Side-chain swaps in a nanobody modelled against SirA

The starting design was a nanobody (VHH) that sat against a largely helical face of the sporulation inhibitor of replication protein SirA from Priestia koreensis. The binding outcomes described here, like the structures, came from a computational prediction, not from measurement.

Target: MMRKYDIYLIEKEVANHYYQRAGLIFQLFKDFQQPSHIQYDELKKQVEYITKPLPIEELEDAIESAFLHTTAFFKGEKQYKLSILKTQSRARIKMYDRLISLEGIGGVDAETAFFEVLRKLNPYFLAMDFTKEQYGWLTPIKTKKFI

Starting binder: DVQLVESGGGLVQAGGSLRLSCAASGFTFDDYAMYWGRQAPGKGREWVSGINFDGFFTAYASSVKGRFTISRDNAKNTLYLQMNNLKPEDTALYYCVKGPRLKLAPSLSFRGFNYWGQGTQVTVSS

Numbering runs sequentially along each chain, not by an antibody scheme. In CDR2, binder Asn52 and Asp54 hydrogen-bonded to target Tyr18, with Asp54 also bonding to His17, while Phe53, Phe56 and Phe57 covered neighbouring side chains. In CDR3, binder Lys103 formed a salt bridge with target Asp31, Leu104 lay against Tyr18, Leu24 and Ile25, and the following residues reached Ile38, Gln39, Glu42 and Gln46. Each trial altered the template, meaning the best design so far, and was compared with it. All swaps were in the binder.

Trial 1. F53M/L104D replaced Phe53, which touched target Arg21 and Leu24, and Leu104, which touched Tyr18, Leu24 and Ile25. The pair was predicted to destabilize the complex greatly and was dropped. No reliable binding arrangement emerged. A carboxylate among nonpolar side chains was a likely cause, although the two swaps were not separated here.

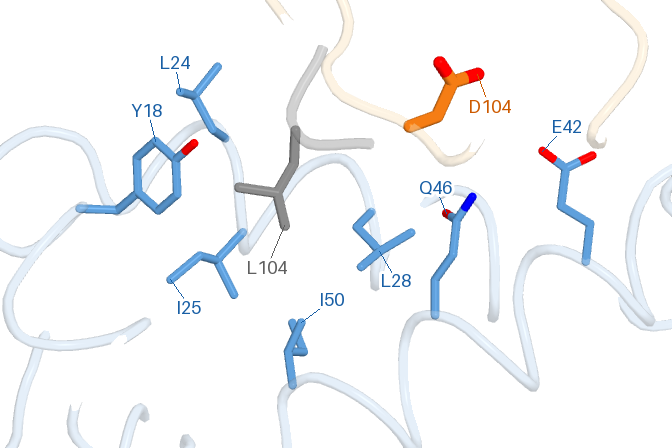
L104D, overlaid on the earlier pose near target Tyr18, Leu24 and Ile25, with the old side chain gray, the new one orange and target residues blue. In every panel, a dashed line is a polar contact in that particular model; the discussion ignores those that don't recur across predictions.

Trial 2. A33N/L108P changed Ala33 in CDR1, which had no consistent target contact, and Leu108, which lay against target Glu42 and hydrogen-bonded to it through the backbone. The predicted effect was positive, and this variant became the template. Asn33 made no consistent contact either, Pro108 stayed against Glu42 without the hydrogen bond, and binder Phe53 left target Arg21. Proline may have stiffened the loop, but the contacts did not explain the gain or assign it to either swap.

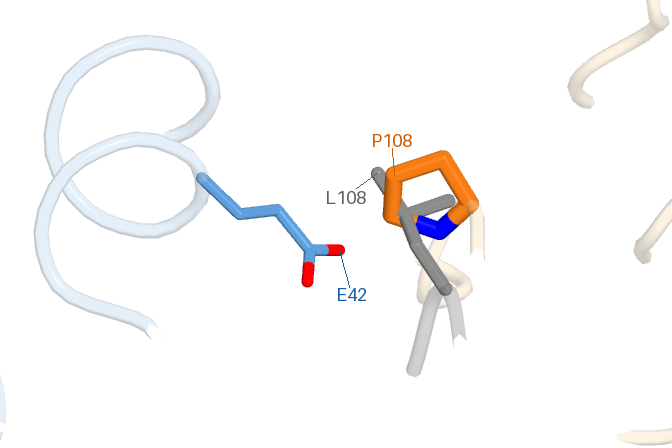
L108P beside target Glu42.

Trial 3. S107D replaced a serine that only grazed target Gln39 in the template. Predicted affinity was essentially unchanged, so Ser107 stayed. Asp107 brushed Glu42, and binder Leu104 gained contact with target Leu24. Position 107 was probably too lightly engaged for the added charge to matter.

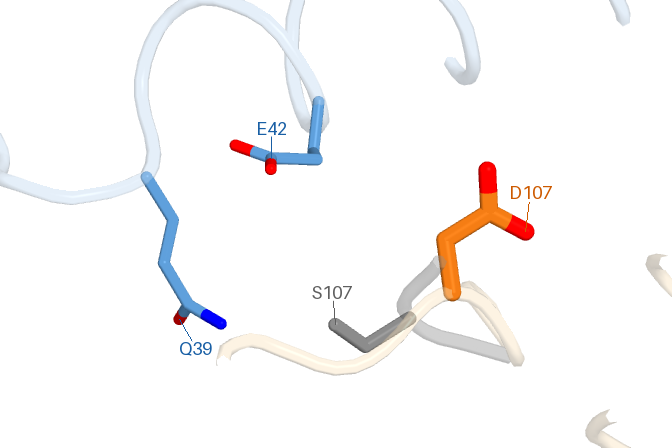
S107D with target Gln39 and Glu42.

Trial 4. L102I/R111F altered Leu102, at the fringe of target Arg21 and Leu24, and Arg111, which rested against Ile38. Predicted affinity was much lower, and the template stood. Neither new residue held a target contact, and binder Pro108 lost Glu42. This suggested a loosened CDR3, for which either swap could have been responsible.

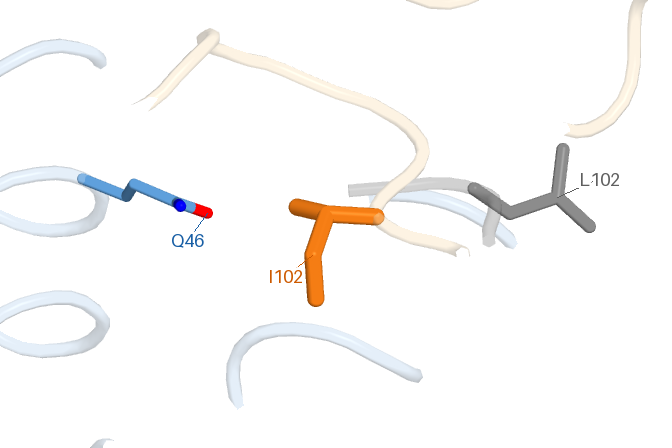
L102I near target Gln46, with the old binder overlaid on the new pose.

Trial 5. F56Y/L104F enlarged Phe56, which covered target Val14, His17 and Tyr18, and Leu104, then against Tyr18, Ile25 and Leu28. The predicted effect was negative, and neither swap was kept. Tyr56 hydrogen-bonded to the backbone of target Glu13 but left Val14 and Tyr18, while Phe104 extended to Leu24, Gln46 and Ile50. The binder shifted, and its Phe57 lost target Tyr18 and Ile50. The bulkier side chains seemingly won their contacts at the expense of the existing fit.

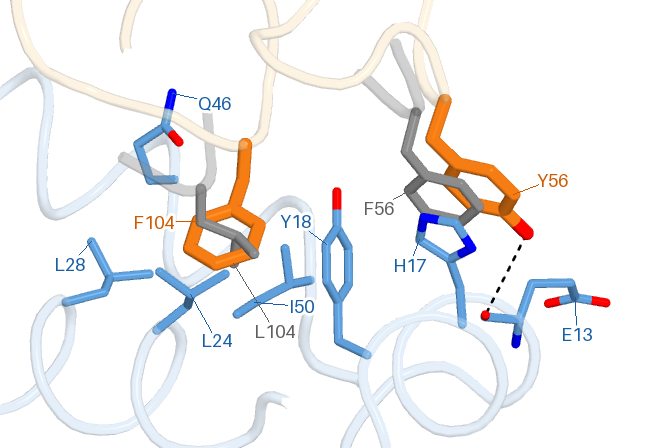
F56Y/L104F among target Glu13, His17, Tyr18, Leu24, Leu28, Gln46 and Ile50.

Trial 6. L102F put a ring in place of the leucine that skirted target Arg21 and Leu24. The swap was predicted to destabilize the complex and was discarded. Phe102 reached those residues just as faintly, and binder Phe53 regained Arg21. The contacts offered no clear reason for the decline.

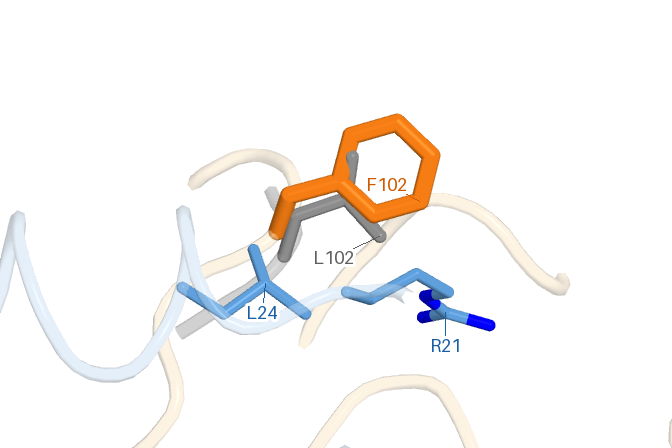
L102F beside target Arg21 and Leu24.

Trial 7. A105L lengthened an alanine that touched target Gln46. It was predicted to stabilize the complex and entered the template. Leu105 kept Gln46 and also reached Tyr49 and Ile50, probably covering nonpolar helix surface that a methyl group could not.

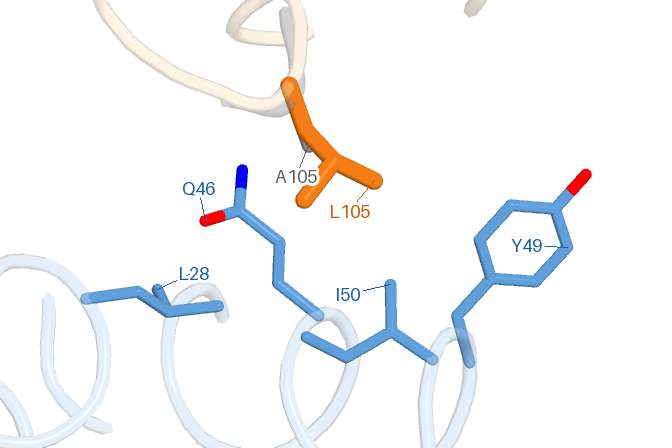
A105L with target Leu28, Gln46, Tyr49 and Ile50.

Trial 8. L102Q/N114D changed Leu102, still marginal to target Arg21 and Leu24, and Asn114, which had no regular target partner. The predicted effect was neutral, leaving the template as it was. Gln102 hydrogen-bonded to Arg21, which binder Phe53 also touched again, while Asp114 found no partner. The salt bridge from binder Lys103 to target Asp31 disappeared, so gains and losses may have cancelled.

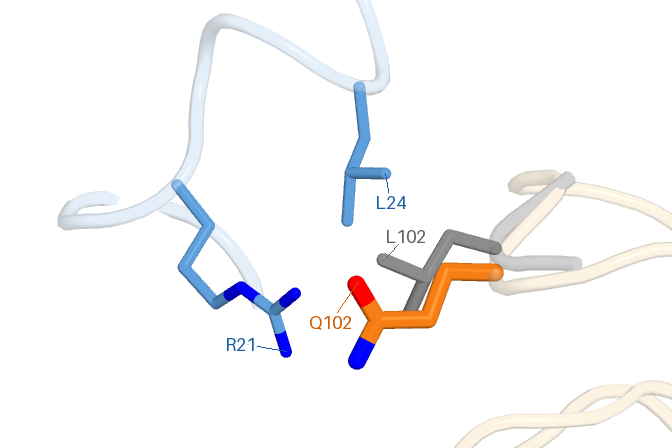
L102Q near target Arg21 and Leu24.

Trial 9. L102Q/P106A combined the same swap of the peripheral Leu102 with removal of a proline that grazed target Gln46. Predicted affinity was lower, and the pair was set aside. Gln102 again bonded to Arg21, but Ala106 had no lasting contact, binder Leu105 lost target Tyr49 and Ile50, and binder Phe56 lost target Glu13. Comparison with trial 8 suggested that Pro106 helped position its neighbour, though P106A was never tested alone.

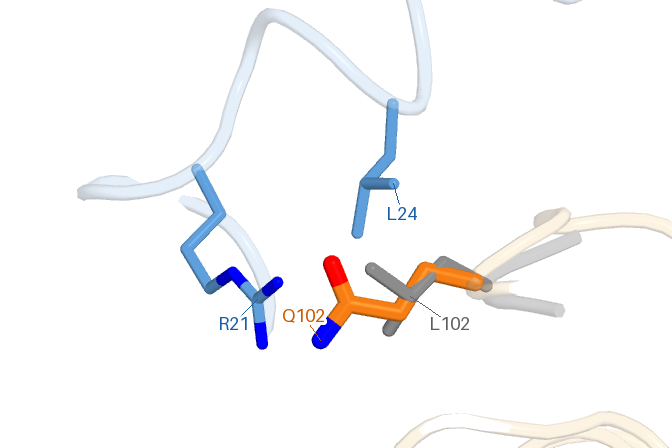
L102Q with target Arg21 and Leu24.

Trial 10. N52I/P108S replaced Asn52, hydrogen-bonded to target Tyr18, and Pro108, which lay against Glu42. Predicted affinity was higher, and both swaps were carried forward. Ile52 only brushed Tyr18, and Ser108 only brushed Gln39. Binder Leu104 gained target Leu24 and a backbone hydrogen bond to Gln46, while Leu105 traded Tyr49 and Ile50 for Gln39, and Phe57 left Tyr18. The benefit plausibly came from this reseating of CDR3, which could not be credited to one swap.

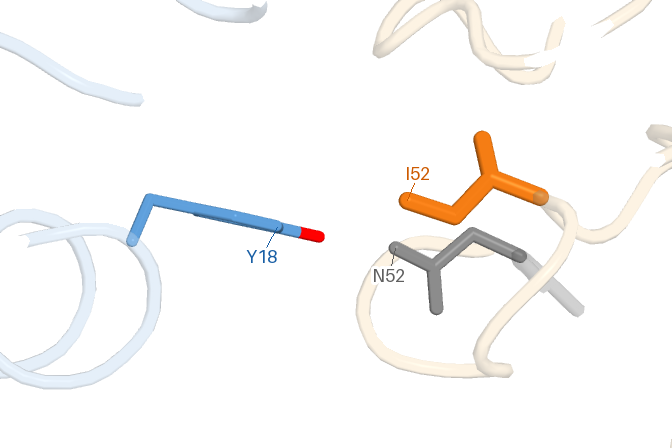
N52I beside target Tyr18.

Trial 11. F56L/L105R replaced Phe56, over target Val14, His17 and Tyr18, and Leu105, now against Gln39, Glu42, Leu43 and Gln46. The predicted effect was strongly negative, so the template was retained. The binder could not be placed with confidence. Loss of the ring, a charge next to target Leu43, or both may have been to blame.

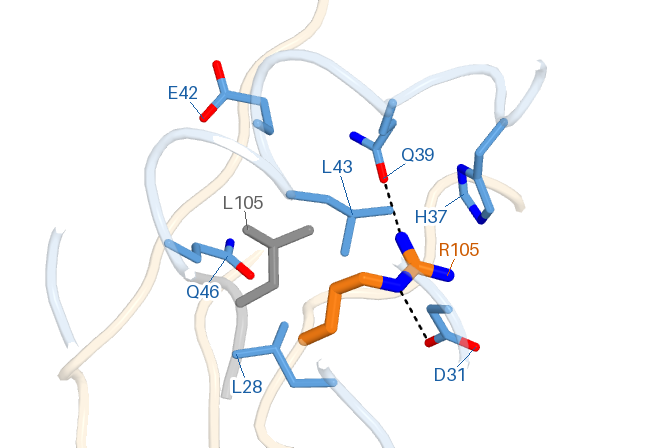
L105R among target Leu28, Asp31, His37, Gln39, Glu42, Leu43 and Gln46.

Trial 12. L104D alone changed the leucine that met target Tyr18, Leu24 and Ile25 and bonded through its backbone to Gln46. Predicted affinity was far lower, and Leu104 stayed. As in trial 1, no dependable pose was found, and this time the aspartate was sufficient. Burying its charge in a hydrophobic patch would carry a heavy cost in lost hydration.

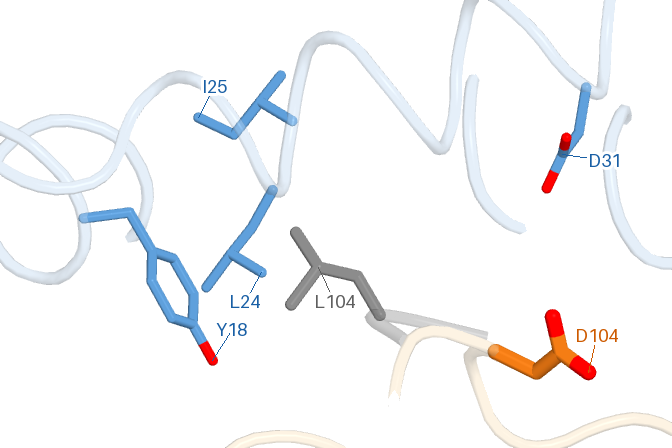
L104D, overlaid on the earlier pose, with target Tyr18, Leu24, Ile25 and Asp31.

Trial 13. F56I/L105Y exchanged Phe56, on target Val14, His17 and Tyr18, and Leu105, on Gln39, Glu42, Leu43 and Gln46. Together they were predicted to destabilize the complex and were not adopted. Ile56 retained only His17, while Tyr105 gained Leu28 and lost Glu42. Reduced coverage at position 56 was a reasonable explanation, but the tyrosine may have contributed.

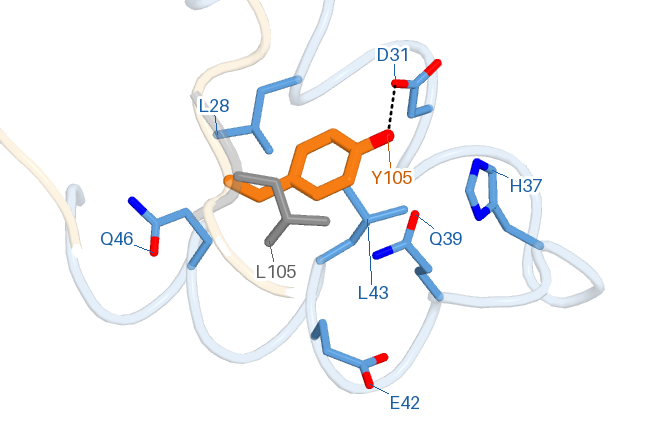
L105Y among target Leu28, Asp31, His37, Gln39, Glu42, Leu43 and Gln46.

Trial 14. S108G removed a side chain from a position in faint contact with target Gln39. Predicted affinity held about level, and the template kept its serine. Gly108 grazed Gln39 in the same way, implying that the hydroxyl contributed little.

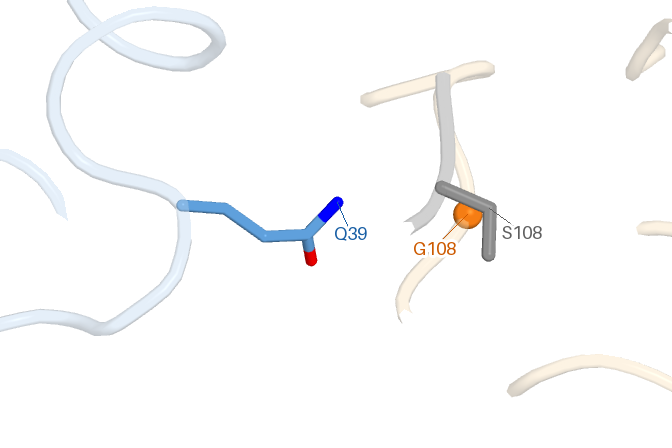
S108G beside target Gln39.

Trial 15. F53I/S109T altered Phe53, which rested against target Leu24, and Ser109, at the edge of Ile38 and Gln39. The pair was predicted to destabilize the complex severely and was rejected. Ile53 lost its hold on the target, and Thr109 merely brushed Glu42. The binder shifted, its Asp54 leaving target Tyr18 for a salt bridge with Arg21 and its Phe56 leaving Val14. The ring at 53 may have helped keep CDR2 aligned, though its role was not isolated.

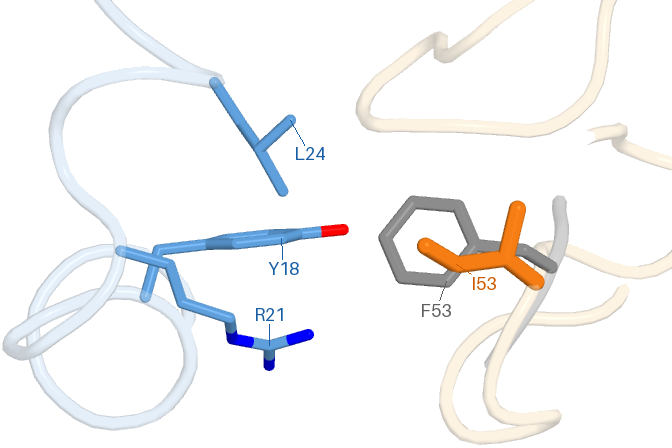
F53I with target Tyr18, Arg21 and Leu24.

Trial 16. F56M/L104F replaced Phe56, against target Val14, His17 and Tyr18, and Leu104, against Tyr18, Leu24, Ile25 and Gln46. A large negative effect was predicted, and the template was unchanged. No credible docked structure resulted. Both new residues were hydrophobic, so shape probably mattered at one or both sites, consistent with trial 5.

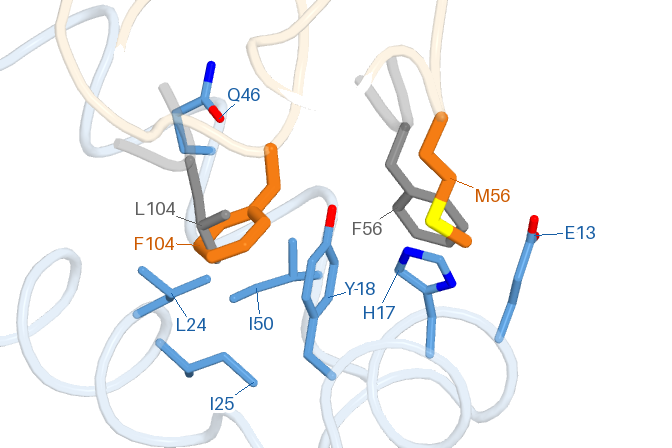
L104F/F56M among target Glu13, His17, Tyr18, Leu24, Ile25, Gln46 and Ile50.

Trial 17. L105F/R111K changed Leu105, in contact with target Gln39, Glu42, Leu43 and Gln46, and Arg111, in contact with Ile38. Predicted affinity was much lower, and neither swap was retained. Phe105 lay against Tyr49 with a backbone hydrogen bond to Gln46, and Lys111 lost Ile38. Binder Asp54 again left target Tyr18 for Arg21, and Phe56 lost Val14. Either swap may have disturbed the fit as far away as CDR2.

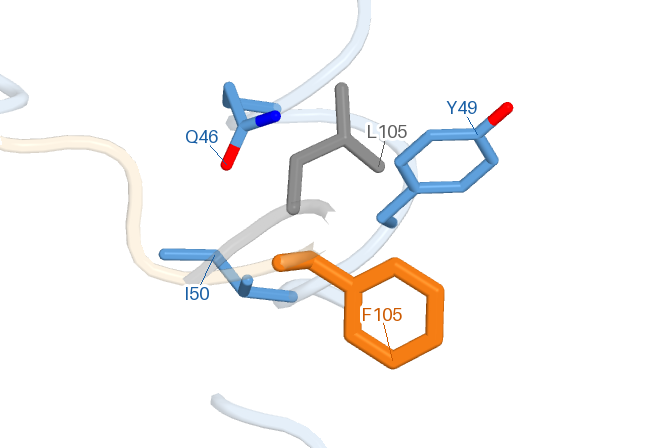
L105F near target Gln46, Tyr49 and Ile50, with the old binder overlaid on the new pose.

The best design was the template from trial 10, which differed from the start by A33N/N52I/A105L/L108S. Its predicted affinity was far higher than that of the starting design, and its interface was modelled with confidence.

Final binder: DVQLVESGGGLVQAGGSLRLSCAASGFTFDDYNMYWGRQAPGKGREWVSGIIFDGFFTAYASSVKGRFTISRDNAKNTLYLQMNNLKPEDTALYYCVKGPRLKLLPSSSFRGFNYWGQGTQVTVSS

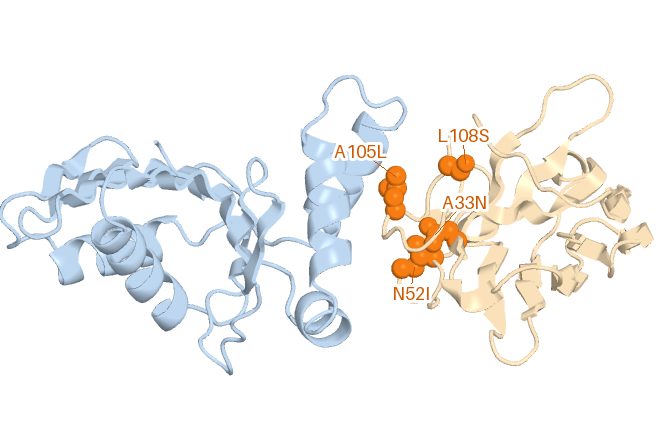
The final complex, with the target pale blue, the binder pale orange and side chains that differ from the start as orange spheres.

Against SirA, the predictions favored leucine at binder position 104, facing target Tyr18, Leu24 and Ile25, and at 105, facing Gln39, Glu42, Leu43 and Gln46. In CDR2 they favored phenylalanine at 53, against Leu24, and at 56, over Val14, His17 and Tyr18. They also favored Arg111 against Ile38, although positions 53, 56 and 111 were changed only in pairs. The interface was completed by binder residues that were never varied: Asp54 bonding to target His17 and Tyr18, Phe57 covering Val14, Tyr49 and Ile50, and Lys103 pairing with Asp31. Positions 107 and 108 tolerated the small residues tried singly.

The predictions argued most clearly against a negative charge at 104, and also against phenylalanine at 102. With less certainty, they disfavored aromatic rings at 104 or 105, arginine at 105 and the loss of Pro106. New hydrogen bonds or salt bridges to target Arg21 never accompanied a predicted improvement.